Side-chain choices in a minibinder for pectate lyase C

The target is bacterial pectate lyase C, an enzyme that cleaves pectate from plant cell walls. The site is a group of strands and adjoining loops where hydrophobic side chains lie among charged ones.

Target sequence: MKKIVSILFMFGLVMGFSQFQPSTVFAADKVVHETIIVPKNTTYDGKGQRFVAGKELGDGSQSENQDPVFRVEDGATLKNVVLGAPAADGVHTYGNVNIQNVKWEDVGEDALTVKKEGKVTIDGGSAQKASDKIFQINKASTFTVKNFTADNGGKFIRQLGGSTFHVDVIIDKCTITNMKEAIFRTDSKTSTVRMTNTRYSNVGQKWIGVQHIYENNNTQF

Starting minibinder, 89 residues: MIEELFLEALELLAEFNIFISEEFLFEQDGKEAYKLKFINPEGRAYLVTYVYSKSKKEVVMFTILLQDEDGSYYYVDLEELRERMRAAR

The two are predicted to dock like this:
Amino acid sequence: MKKIVSILFMFGLVMGFSQFQPSTVFAADKVVHETIIVPKNTTYDGKGQRFVAGKELGDGSQSENQDPVFRVEDGATLKNVVLGAPAADGVHTYGNVNIQNVKWEDVGEDALTVKKEGKVTIDGGSAQKASDKIFQINKASTFTVKNFTADNGGKFIRQLGGSTFHVDVIIDKCTITNMKEAIFRTDSKTSTVRMTNTRYSNVGQKWIGVQHIYENNNTQF
Amino acid sequence: MIEELFLEALELLAEFNIFISEEFLFEQDGKEAYKLKFINPEGRAYLVTYVYSKSKKEVVMFTILLQDEDGSYYYVDLEELRERMRAAR
Repeated sequence: MKKIVSILFMFGLVMGFSQFQPSTVFAADKVVHETIIVPKNTTYDGKGQRFVAGKELGDGSQSENQDPVFRVEDGATLKNVVLGAPAADGVHTYGNVNIQNVKWEDVGEDALTVKKEGKVTIDGGSAQKASDKIFQINKASTFTVKNFTADNGGKFIRQLGGSTFHVDVIIDKCTITNMKEAIFRTDSKTSTVRMTNTRYSNVGQKWIGVQHIYENNNTQF
Repeated sequence: MIEELFLEALELLAEFNIFISEEFLFEQDGKEAYKLKFINPEGRAYLVTYVYSKSKKEVVMFTILLQDEDGSYYYVDLEELRERMRAAR
């Protein structure tokens, strides 16, 4: 696209005499008015900052066009982010993505949705207060969640309803509590789950529709 | 206006850093996303991602990332960019 290159050329010899006044900066949440894009092969470090969705990202549960706070591209990493309320459509991933130490304080609808095939790894962090599902998987993927704490939802992980594509779910070193329906629900005959070193309590049927299950060193409490 | 702030950010970056590239990222729902790369005097990258709305005919969002010592990027708002560029004078 030539538009931005043309803008840069237009500014080349223009005298810049901008006077910038210091603004008052408060330690406050980052209100997100348009989706933040994490470009491919880039690591985004939120430094523990708390992000909340502005109304421009969606009005809540009624809009099919609700936008995410973060869009994470292939090969990218999103880390050290707190998503507060409202969180709009949370995080969308497009390919091989790493999510590290991301905390959803009030999931609402979905914390994260896999929008493109790939390997998605969630390492560290937490999610709570989901109205239905925490992690939504809409494309064939390897979905790993480890070192993670989840509390209060319907399903911890949901493969797109009615879908038959293959998903490998790997759960390791997690704590999962108060899921009304399941830890993983799928309608695919080929999708798998491997859960290890994980503590869980009040998780409904635990598995719904999953035909290939490996469990080792897990504790119900 | 978001576009006016975006143009200010570009002017600041272009004055004190070397422009390296512009890359198209994606198009979705009537919007086009791009990434600009600048290199500062210390050899660290600034990445500016921005979204252009075809219906509004303007830039509606941008994010500035600065490369840290370990190669990761972190968010830099416009006020921090202003301060860093003042220090570079």

All structures and effects on binding are computed, not measured. Each round edits the template, meaning the best design so far, and is compared with it.

Round 1. Binder Leu65, in strand 4, rests against target Tyr44. What does L65V do?

Prediction: Computed binding goes down sharply, and Leu65 stays. The variant cannot be placed reliably on the target. Valine, shorter and branched nearer the backbone, probably cannot fill the space beside Tyr44.

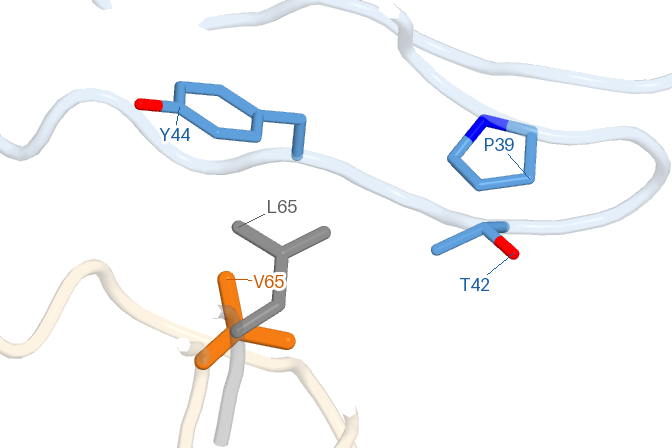
L65V near target Pro39, Thr42 and Tyr44, with the old side chain gray, the new one orange and target residues blue. Each close-up shows one of several predicted models, with close polar atoms joined by dashes; the description keeps to bonds found in a majority of the models.

Round 2. Binder Met61, also in strand 4, touches target Glu34 and Ile37. How does M61Q fare?

Prediction: It outperforms the template in silico and replaces it. Gln61 still touches Glu34 and hydrogen-bonds to the backbone of target Thr35. The pose shifts, bringing binder Tyr75 against target Ile36 and binder Asp70 near the like-charged target Asp45. The added bond and packing plausibly outweigh that repulsion.

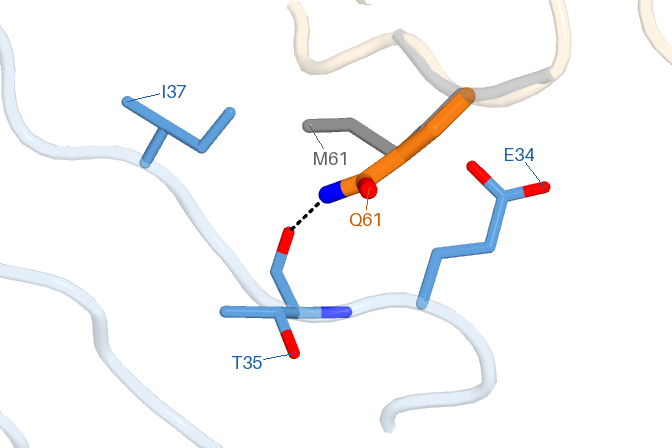
M61Q with target Glu34, Thr35 and Ile37, the old binder overlaid on the new pose.

Round 3. In strand 5, binder Ser72 contacts target Thr43. What follows from S72N?

Prediction: Computed binding holds about level, so the template keeps serine. Asn72 reaches target Asp45 as well as Thr43, while binder Asp68 replaces Asp70 as the acid close to Asp45. One repulsion may simply be traded for another.

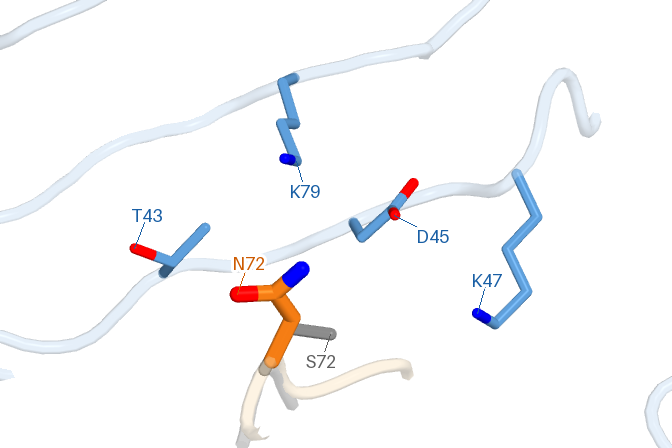
S72N with target Thr43, Asp45, Lys47 and Lys79.

Round 4. Binder Glu3, in helix 1, has no lasting target contact, while Gln28, in strand 1, hydrogen-bonds to target Arg71. What happens with E3D+Q28V?

Prediction: The pair underperforms badly in silico and is dropped. Neither new residue holds a contact, the pose shifts, and binder Tyr75 leaves target Ile36. Valine's side chain cannot hydrogen-bond, so losing the link to Arg71 is the likelier cause, though neither edit is tested alone.

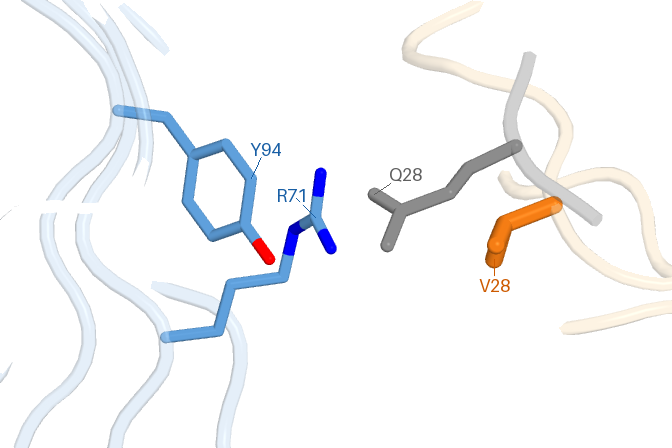
Q28V with target Arg71 and Tyr94.

Round 5. Binder Phe62, in strand 4, only grazes target Glu34. What is the effect of F62W?

Prediction: There is little change in computed binding, and Phe62 remains. Tryptophan also just brushes Glu34, suggesting that the larger ring finds no extra surface to cover.

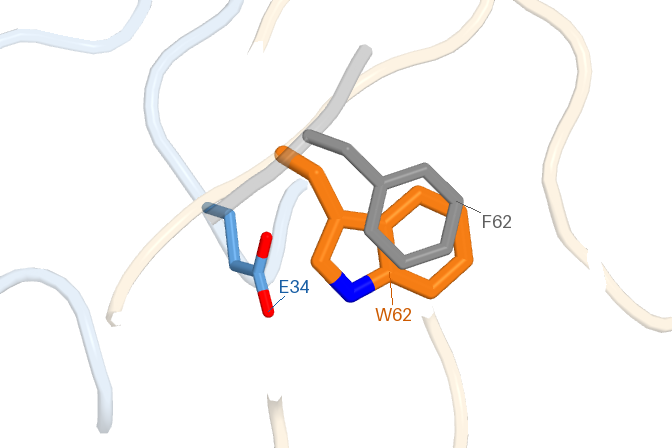
F62W beside target Glu34.

Round 6. From helix 2, binder Arg84 leans on target Phe20. How does R84W compare?

Prediction: It roughly ties with the template in silico and is not kept. Trp84 lies against target Pro22 instead, and binder Tyr74 gains contact with target Phe26. Packing on this stretch of the target seems to offer little net benefit.

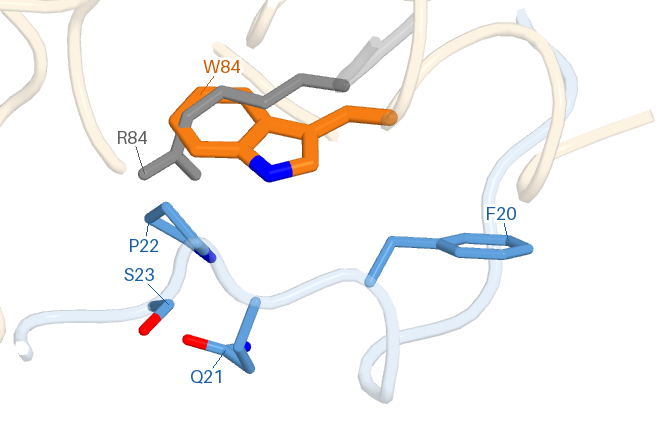
R84W with target Phe20, Gln21, Pro22 and Ser23.

Round 7. Binder Tyr74, in strand 5, makes glancing contact with target Tyr44 and Asp45. What comes of Y74F?

Prediction: Computed binding is essentially unchanged, and tyrosine stays. Phe74 settles against target Lys47. The edit removes only a hydroxyl, which apparently contributes little here.

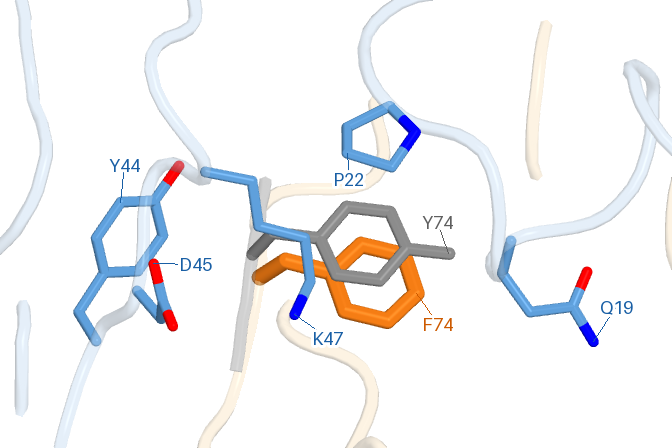
Y74F with target residues including Tyr44, Asp45 and Lys47.

Round 8. Binder Leu10, in helix 1, touches target Ile4. What does L10S do?

Prediction: The variant performs about as well as the template in silico and is set aside. Ser10 has no persistent target contact, so leucine's contact with Ile4 appears dispensable.

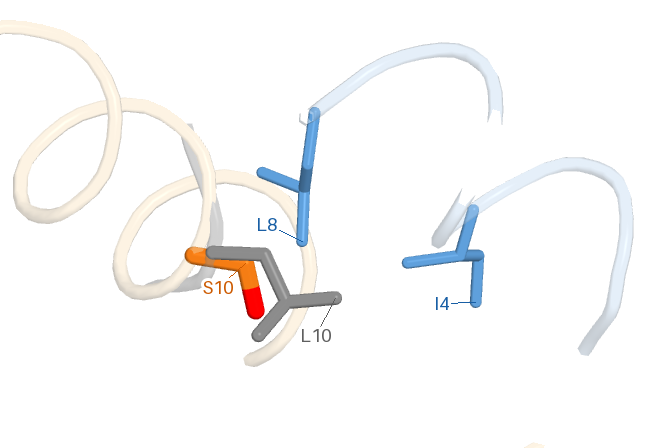
L10S with target Ile4 and Leu8.

Round 9. Binder Leu10 still sits against target Ile4. How does L10F fare?

Prediction: Computed binding goes down, and leucine is retained. Phe10 makes no steady contact, and the pose shifts. Binder Lys31 gains a salt bridge to target Glu34, but binder Thr63 and Tyr75 lose target Ile36, and Tyr75 also loses its packing with target Tyr44. Since serine is tolerated, the likely problem is the ring's bulk disturbing how the binder sits.

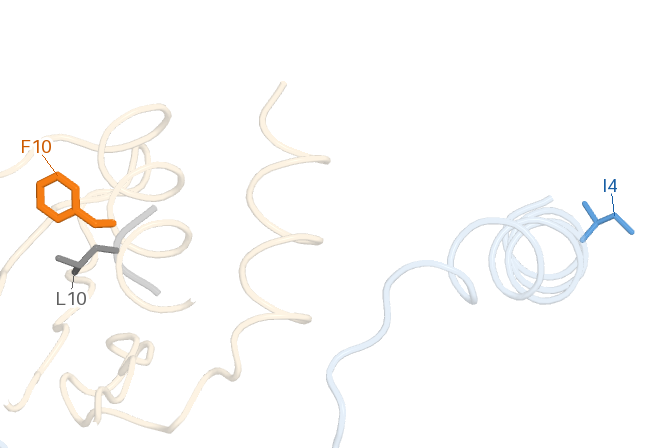
L10F beside target Ile4.

Round 10. Binder Phe62 skims target Glu34. What happens with F62Y?

Prediction: Computed binding hardly moves, leaving the template as it is. Tyr62 is just as marginal a neighbor of Glu34. All three aromatic residues behave alike here, probably because the position contributes little to the interface.

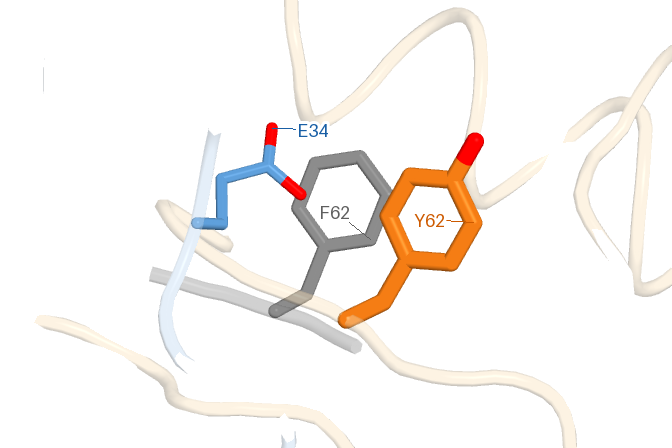
F62Y beside target Glu34.

Round 11. Binder Lys35, in strand 2, contacts target Pro39, and binder Thr49, in strand 3, contacts target Ile37 and Pro39. What follows from K35V+T49V?

Prediction: Computed binding goes up greatly, and both edits enter the template. Val49 keeps both contacts, while Val35 only grazes Pro39. Binder Leu25 gains packing with target Lys40 and Glu73 and a backbone hydrogen bond to Lys40, while binder Gln61 loses contact with target Glu34. Replacing threonine's hydroxyl with a methyl plausibly suits the hydrophobic patch, and removing lysine may let the binder sit closer. The two effects cannot be separated.

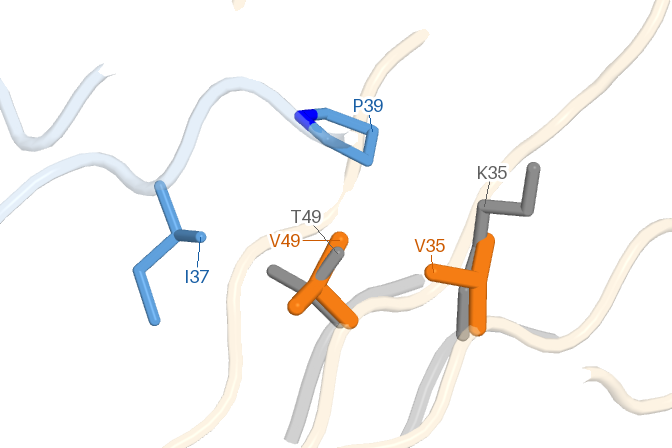
K35V+T49V with target Ile37 and Pro39.

Round 12. Binder Val49 now lies against target Ile37 and Pro39. How does V49F compare?

Prediction: It underperforms in silico by a wide margin, so valine stays. No trustworthy pose emerges to show new contacts. The ring is hydrophobic but probably too large for the space.

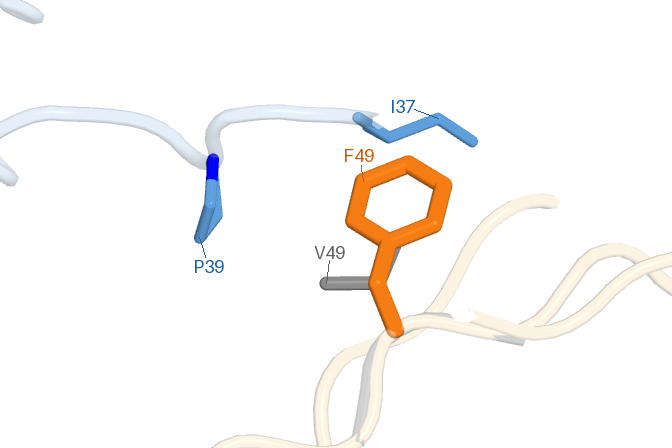
V49F overlaid on the template's pose, with target Ile37 and Pro39.

Round 13. In strand 5, binder Tyr73 rests on target Thr42 and forms backbone-to-backbone hydrogen bonds with target Thr43 and Asp45. What does Y73L do?

Prediction: Computed binding goes down, and the edit is discarded. Leu73 keeps the same partners, while binder Val35 and Gln61 gain packing with target Pro39 and Glu34, respectively. These contacts do not explain the decline.

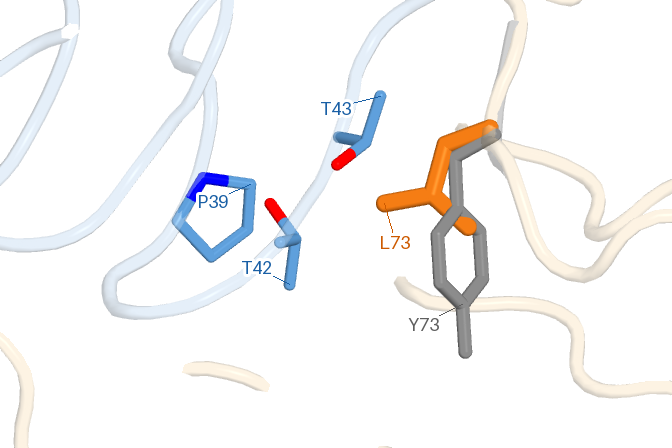
Y73L with target Pro39, Thr42 and Thr43, the old binder overlaid on the new pose.

Round 14. With binder Val49 touching target Ile37 and Pro39, what is the effect of V49W?

Prediction: The variant heavily underperforms the template in silico and is not adopted. Its placement on the target is uncertain. Threonine and valine fit where phenylalanine and tryptophan apparently do not, which points to a size limit.

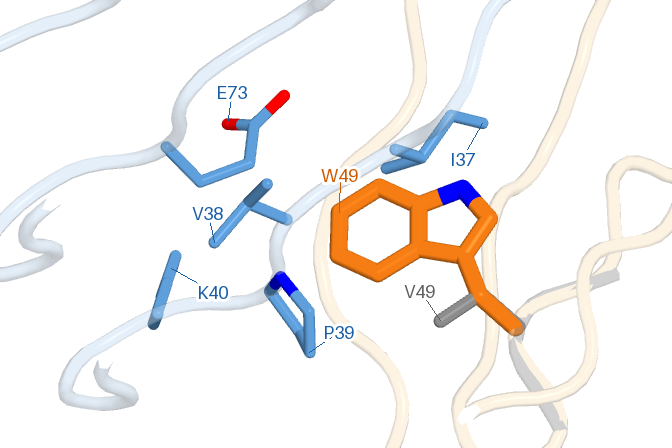
V49W overlaid on the template's pose, with target Ile37, Val38, Pro39, Lys40 and Glu73.

Round 15. Binder Gln61 hydrogen-bonds to the backbone of target Thr35. What comes of Q61D?

Prediction: Computed binding goes down, so glutamine remains. Asp61 lacks that bond and sits against the like-charged target Glu34. Binder Thr63 loses its packing with target Ile36 and its bond to the Ile37 backbone, and binder Leu25 leaves target Glu73, although binder Phe26 gains contact with Ile37. Repulsion likely contributes, whereas methionine avoids it and glutamine both avoids it and adds a bond.

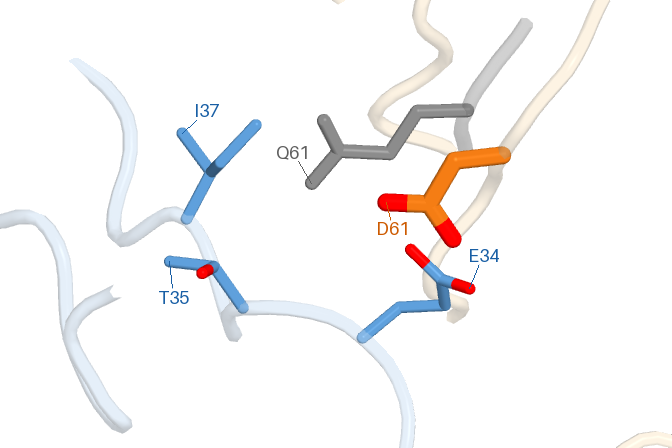
Q61D with target Glu34, Thr35 and Ile37.

The best design carries K35V+T49V+M61Q. It far outperforms the start in silico, and its interface is predicted with confidence.

Final sequence: MIEELFLEALELLAEFNIFISEEFLFEQDGKEAYVLKFINPEGRAYLVVYVYSKSKKEVVQFTILLQDEDGSYYYVDLEELRERMRAAR

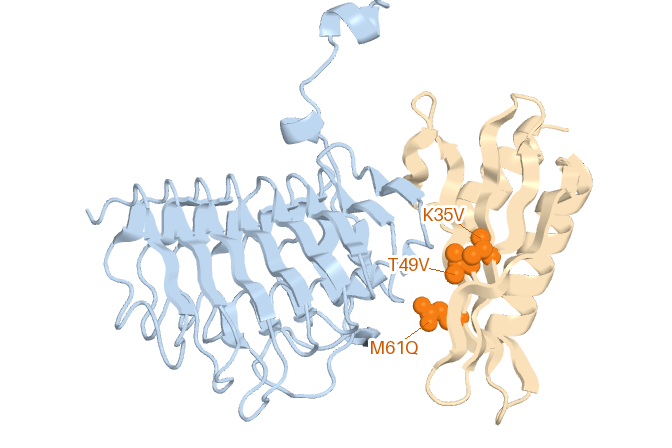
The final complex, with the target pale blue, the binder pale orange and the side chains from K35V+T49V+M61Q as orange spheres.

The predictions favor a binder that pairs a strand with the target's backbone, as Tyr73 does with target Thr43 and Asp45, and packs closely around it. Tyrosine is preferred to leucine at binder position 73, and leucine to valine at 65, against target Pro39 and Tyr44. Binder Thr63 and Tyr75 cover target Ile36. Over target Ile37 and Pro39, binder position 49 needs a compact side chain, with valines at 49 and 35 the best combination tried.

Among polar contacts, the predictions favor glutamine at binder position 61 for the target's Thr35 backbone, and probably at 28 for target Arg71. The modelled interface also includes binder Leu25 and Phe26 against target Glu73, and salt bridges from binder Asp68 and Asp70 to target Lys47 and from binder Asp77 to target Lys30, though no edit tests these directly.

The edits tried at binder positions 62, 72, 74 and 84 make little computed difference. The choices to avoid are large aromatic rings at 49, phenylalanine at 10, a shortened side chain at 65, and a negative charge at 61 beside target Glu34.